# Mutating a minibinder against citrate lyase holo-[acyl-carrier protein] synthase

The surface this binder covers consists of a helix, the loop that follows it and the start of a strand. It offers neighbouring methionines among acidic and polar side chains, and it belongs to citrate lyase holo-[acyl-carrier protein] synthase from Streptococcus.

Target sequence: MFQTGEEVTLHEVLDAREYRVRLQTELLEKFPECTLINYKCNIPGPIKNNDAIKKLFQHGLDEVTRAVMMADLDVAHQKIINSRAGIEAFMLVNEEAKRVKELMIEVEQASAIGRLYDIDVIYRNDDEKVGLEQSALQSLSRTELGFPERHCLICDQSAKACGRNRTHSVAEMQERITQMAKDDHII

Starting minibinder, 64 residues: NLKDKIGKPLRLKNKSGSTLNIFLRKKDDKIIQLLIIDSNGDIIESGKYTIEEIEEIIKKKLEQ

Co-folded model of the target and the binder:
């Protein structure tokens, strides 16, 4: 699952992060009343894109899309970025950010593979004036809404603590994702 | 049959060979929510329709 494809460079990862912020800004300038869902998978290791990873990405995008439709939310716009640094979806919905964040937390918690999803919920907040050098964009966190931090892919500790401490190897994480993907018939 | 696909993504190829991703959700006995996303991730159809309207919309999109 993680053995085919091209390894990304640090330069490519940093460029992708800069482009993501630019695209988030541009989309919320065009749709300032919308909430932005930025969905990607947390893929361990240097290969961030291949045919198996595309299937994994699409599975989670289908879950996000179904949740949005089941909640009777209108999708105003969507864009997918597909690069060596990974695959990301940017979905604009006509709903307040708090409700969208709660819905995305439900998506992340609905299955074991959902621990892999990295779903940011971003909105434009003009009430907190920022300088010309700062974005008006705000990202909601789980803890701001009273939810616990995301769990680690492997264990019940927080994902942030396990990542900081390098508690699990890349190979261990890759093996767990492969098994979950097989169990859910993604691959 | 479109009613069998409500709640599940449906992937069909148009005449050009491009894949359309089709999502259907039943709103009530008469109205179904439709979302069609092309292979680039772009929304090409979004709305609430009768099943007869949805069948016509999908037929036209497949002819592209």
């Amino acid at each position: 699952m993680f053995q085919t494809g091209e390894e990304v460079t640090l330069h490519e990862v940093l460029d992708a992060r800069e482009y993501r912020v630019r695209l988030q800004t541009e989309l919320l300038e065009k749709f300032p009343e919308c909430t932005l869902i930025n969905y990607k998978c947390n893929i361990p290791g240097p290969i961030k894109n291949n045919d198996a990873i595309k299937k994994l990405f699409q599975h989670g995008l289908d879950e996000v899309t179904r949740a949005v439709m089941m909640a009777d939310l209108d999708v105003a716009h969507q864009k997918i970025i597909n690069s060596r640094a990974g695959i990301e979806a940017f979905m604009l919905v006509n709903e307040e950010a708090k409700r969208v964040k709660e819905l995305m937390i439900e998506v992340e918690q609905a299955s074991a593979i959902g621990r892999l999803y990295d779903i940011d919920v971003i909105y434009r907040n003009d009430d907190e004036k920022v300088g010309l050098e700062q974005s008006a964009l705000q990202s909601l966190s789980r803890t701001e809404l009273g939810f616990p931090e995301r769990h680690c892919l492997i264990c019940d500790q927080s994902a942030k603590a396990c990542g900081r401490n390098r508690t699990h190897s890349v190979a261990e994480m890759q093996e767990r994702i492969t098994q979950m993907a097989k169990d859910d018939h993604i691959i | 049959n479109l009613k069998d696909k409500i709640g599940k993504p449906l992937r069909l190829k148009n005449k050009s060979g491009s894949t359309l991703n089709i999502f259907l959700r039943k709103k009530d006995d008469k109205i179904i929510q439709l979302l069609i996303i092309d292979s680039n991730g772009d929304i090409i159809e979004s709305g609430k329709y009768t099943i007869e309207e949805i069948e016509e919309i999908i037929k036209k999109k497949l002819e592209q």

Every structure and effect described here is a computed prediction, with no laboratory measurement behind it.

In the starting model, binder residues P9, R11 and F23 face the target helix around D62, while F23, R25, Q33 and L35 gather around the target's M69. The binder's K27 and K48 pair with D72 in the target loop, and its G41 and I43 meet the stretch from V75 to Q78. Mutations are always in the binder. Each design is made from, and compared with, the best so far, called the reference.

## Design 1: R11→Q + F23→T

Making R11→Q + F23→T gives a large predicted loss. In the reference, R11 on the first strand forms a salt bridge with target D62 and rests against Q58, while F23 on the second strand covers target D62, T65 and M69. The mutant cannot be placed reliably on the target. A positive charge and an aromatic ring disappear together, so this design cannot separate their effects.

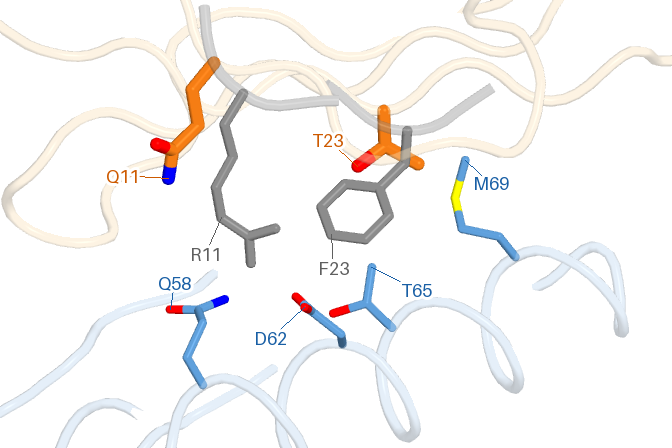
R11→Q + F23→T, with old side chains in gray, new ones in orange, and target Q58, D62, T65 and M69 in blue. Each close-up shows one of several predicted models, with close polar atoms joined by dashes; the text goes by what most predictions agree on, which may be fewer bonds.

## Design 2: P9→K

With P9→K, the design is expected to be a weaker binder. P9 lies in a loop against target D62. A lysine might seem a natural partner for that aspartate, but the model finds no dependable arrangement of the complex. A nearby opposite charge does not guarantee a useful salt bridge.

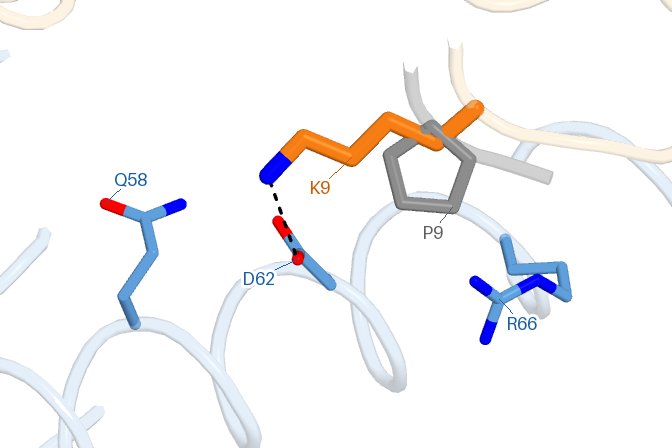
P9→K beside target Q58, D62 and R66.

## Design 3: R11→N + Q33→F

The pair R11→N + Q33→F brings a large predicted loss. Asparagine is short and neutral, so it cannot reproduce the arginine's salt bridge to target D62. On the third strand, phenylalanine replaces a glutamine that touches target M69. The binding geometry becomes uncertain, leaving the ring's own effect unknown.

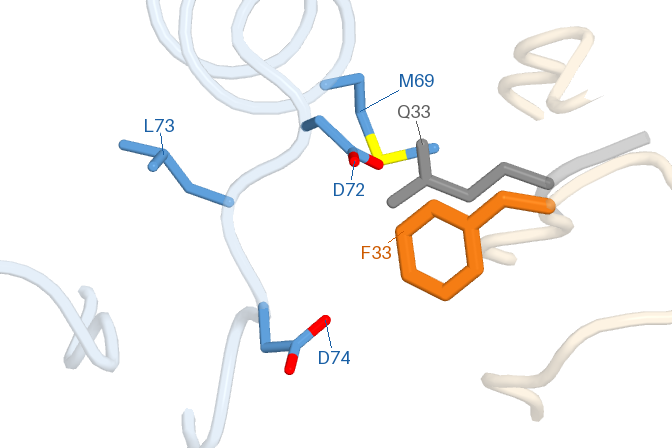
Q33→F with target M69, D72, L73 and D74.

## Design 4: I37→Q

I37→Q is a predicted loss. The third-strand isoleucine only grazes target Q78, whereas glutamine hydrogen-bonds to both T65 and Q78. These added contacts do not explain the result. Possibly they fail to repay the cost of taking polar groups out of water, or the strand is better served by isoleucine.

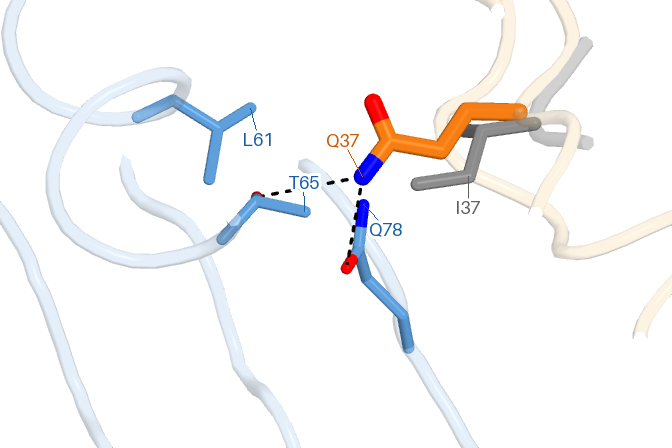
I37→Q near target L61, T65 and Q78.

## Design 5: P9→A

P9→A leaves predicted binding about the same. Alanine sits against target D62 as proline does. Elsewhere, binder R25 comes to rest on target D72, and binder K48 loses its salt bridge to that residue. Proline's rigid ring therefore seems dispensable, but the mutation is not kept.

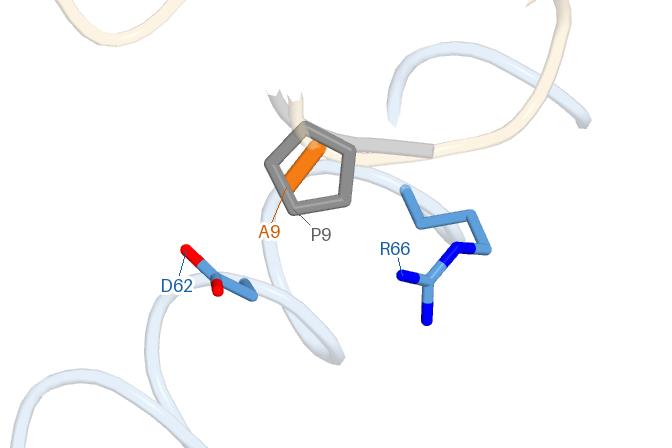
P9→A next to target D62 and R66.

## Design 6: R11→Y + I43→L

The design carrying R11→Y + I43→L is expected to be a weaker binder. Tyrosine hydrogen-bonds to target D62 but gives up the salt bridge and the contact with Q58. Leucine at loop position 43 keeps target V75 and H77 while losing Q78. New contacts from binder N21 to target D62 and from binder R25 to target D72 apparently do not compensate. Either mutation could be responsible.

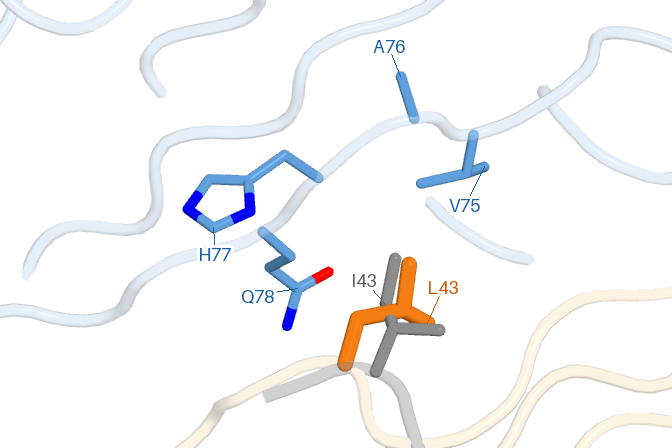
I43→L alongside target V75, A76, H77 and Q78.

## Design 7: F23→K

On its own, F23→K produces a large predicted loss. The reference ring spreads across target D62, T65 and M69, and with lysine no trustworthy placement emerges. A flexible, charged chain is probably a poor substitute for a broad nonpolar face against methionine.

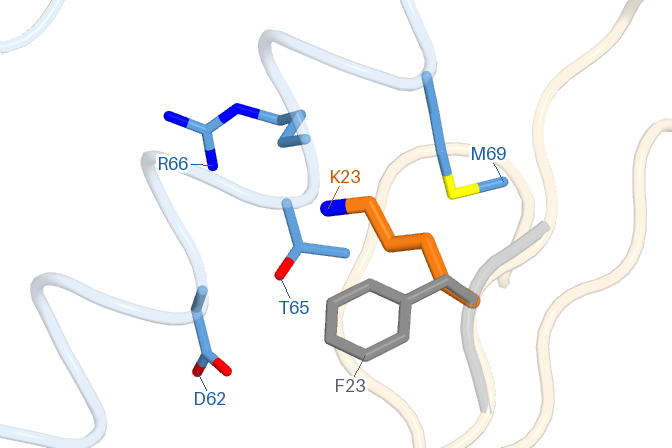
F23→K laid onto the reference pose, with target D62, T65, R66 and M69.

## Design 8: G41→I

A large predicted loss follows from G41→I. The backbone of this loop glycine hydrogen-bonds to target Q78, while the mutant's contacts cannot be assigned with confidence. Glycine allows close approaches and backbone angles that branched residues resist, so isoleucine may crowd the target or distort the loop.

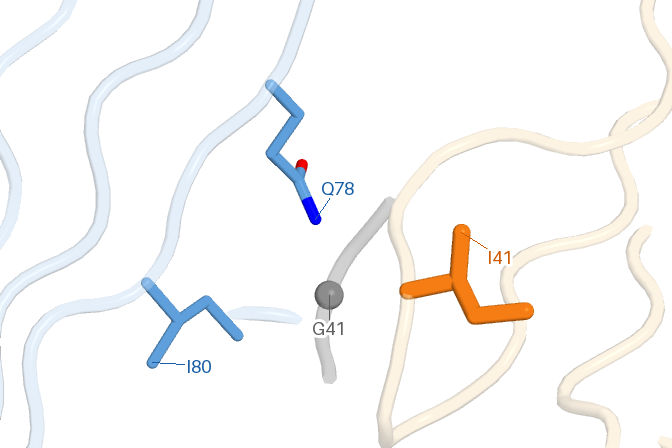
G41→I laid onto the reference pose, near target Q78 and I80.

## Design 9: R11→Q

R11→Q alone is expected to make a much weaker binder. Glutamine can form hydrogen bonds, but it lacks the charge and reach that arginine brings to target D62 and Q58, and the modelled complex becomes unreliable. This isolates one mutation of Design 1 and suggests that the salt bridge is an important anchor.

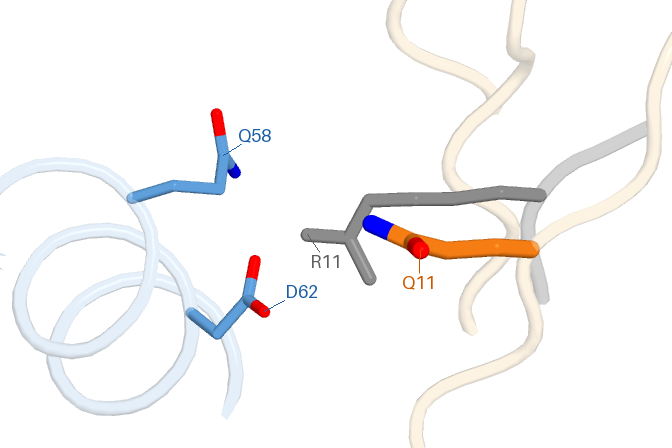
R11→Q facing target Q58 and D62.

## Design 10: F23→P + L35→P

For F23→P + L35→P, the result is a large predicted loss. Both original side chains lie against target M69, and the mutant has no well-defined position on the target. Proline also lacks the backbone NH used in strand pairing, so the damage may extend to the binder's own sheet.

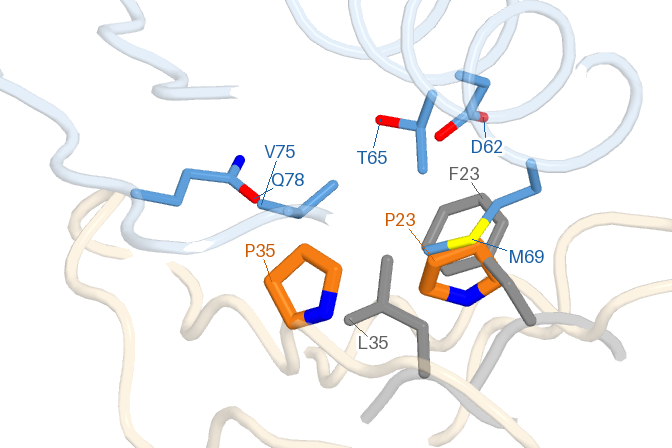
F23→P + L35→P with target D62, T65, M69, V75 and Q78.

## Design 11: P9→F

P9→F gives a predicted gain and becomes the reference. Where proline touches only target D62, phenylalanine also reaches T65. Binder F23 shifts from D62 and T65 toward target R66, and binder R25 exchanges packing against target M69 for D72. Given that alanine is neutral and lysine unfavorable here, the likely benefit is a larger nonpolar surface laid along the helix.

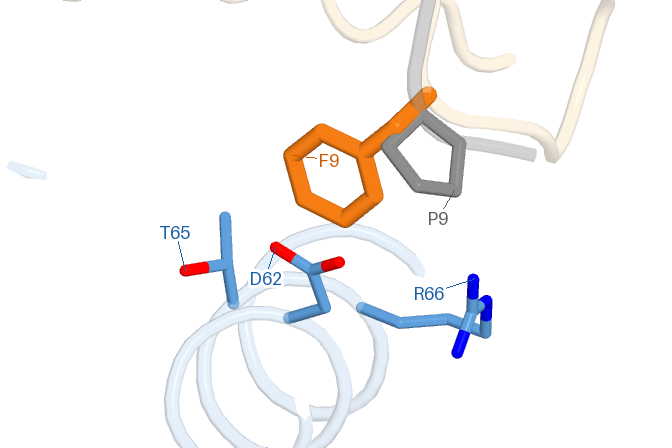
P9→F beside target D62, T65 and R66.

## Design 12: F9→L + L34→F

Against the new reference, F9→L + L34→F is a large predicted loss. Leucine retains target D62 but no longer reaches T65, although binder R11 picks up target Q58. Position 34 hardly meets target M69 with either side chain. These modest changes do not readily explain so large an effect, and the bulkier F34 may disturb the binder's own packing.

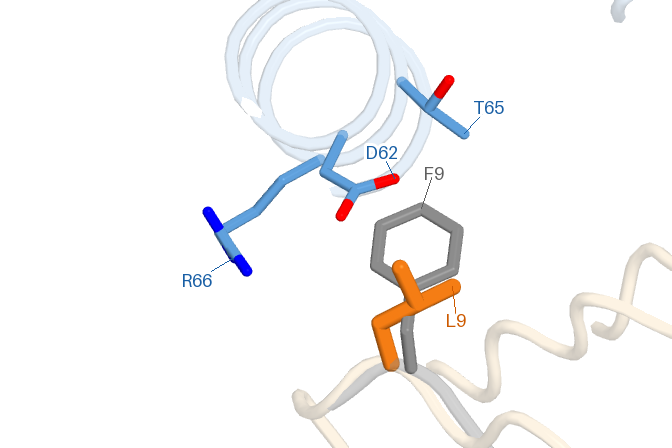
F9→L with target D62, T65 and R66.

## Design 13: F23→K + I43→V

With F23→K + I43→V, the design is expected to be a far weaker binder. In the reference, F23 now covers target R66, M69 and M70, and I43 lies along V75, H77 and Q78. The mutant yields no credible bound arrangement. Design 7 suggests that the lysine could account for this, so little can be concluded about valine.

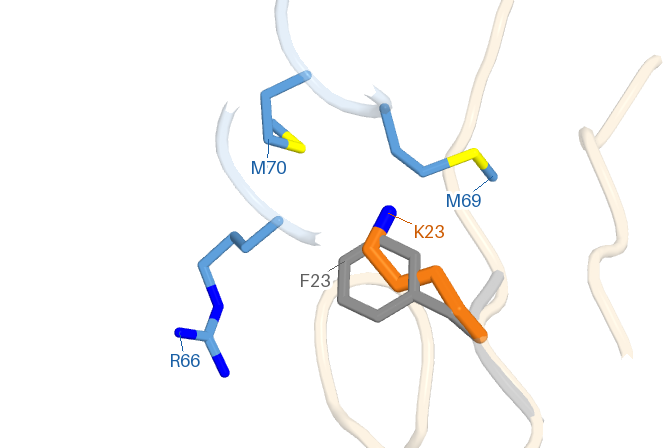
F23→K laid onto the reference pose, with target R66, M69 and M70.

## Design 14: F9→Q + R11→K

Combining F9→Q + R11→K leads to a predicted loss. Glutamine touches and hydrogen-bonds to target D62 but loses T65, while lysine preserves the salt bridge to D62. Among other adjustments, binder F23 moves from target R66 back toward T65. Removal of the ring is a plausible cause, though lysine may also be an imperfect replacement for arginine.

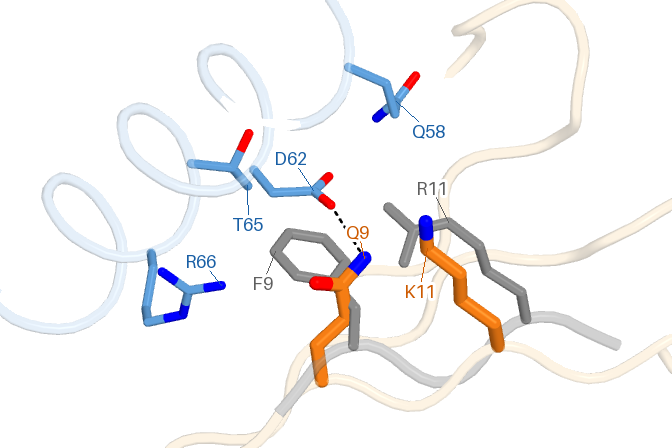
F9→Q + R11→K near target Q58, D62, T65 and R66.

## Design 15: N21→T + Q33→K

N21→T + Q33→K delivers a large predicted gain, and both mutations are kept. In the reference, Q33 rests on target M69 and hydrogen-bonds to the backbone of L73. Lysine preserves these contacts, adds a hydrogen bond to the D72 backbone and forms salt bridges with D72 and D74. Binder F9 also reaches target R66, and binder R25 gains a hydrogen bond to the backbone of target M70.

Lysine appears well suited here, with its hydrocarbon stem against methionine and its charged tip in an acidic loop. Position 21, on the second strand, has no persistent target contact before or after. The contacts thus point to K33, but no design separates its contribution from that of T21.

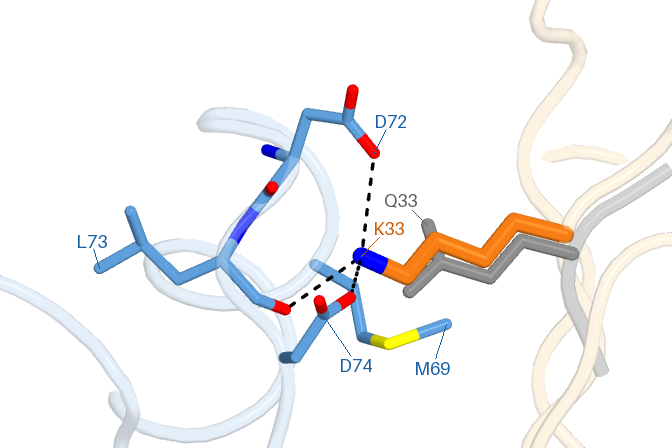
Q33→K with target M69, D72, L73 and D74.

## The final design: P9→F + N21→T + Q33→K

Design 15 is the best overall. It is expected to be a much stronger binder than the start, and its interface is modelled with confidence.

Final sequence: NLKDKIGKFLRLKNKSGSTLTIFLRKKDDKIIKLLIIDSNGDIIESGKYTIEEIEEIIKKKLEQ

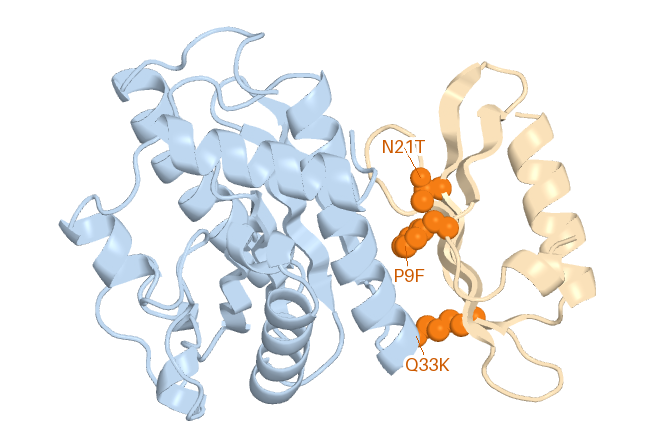
The whole final complex, with the target in pale blue, the binder in pale orange and the side chains from P9→F + N21→T + Q33→K as orange spheres.

## What this target wants

Along the target helix, the predictions favor aromatic rings at binder positions 9 and 23, together covering D62, T65, R66, M69 and M70, and an arginine at position 11 paired with D62. Binder L35 adds nonpolar contact with M69, R25 hydrogen-bonds to the helix backbone, and the backbone of G7 bonds to target R66.

At the target's acidic loop, they favor long, positive side chains, with binder K27 meeting D72 and K33 reaching both D72 and D74. Toward the target strand, the favored design keeps glycine at position 41 against Q78 and a nonpolar isoleucine at position 43.

The predictions argue against neutralizing position 11, placing lysine at 9 or 23, adding bulk at 41 and, probably, putting proline in the strands. They also caution against counting on extra hydrogen bonds alone, since glutamine at position 37 makes them and still gives a predicted loss.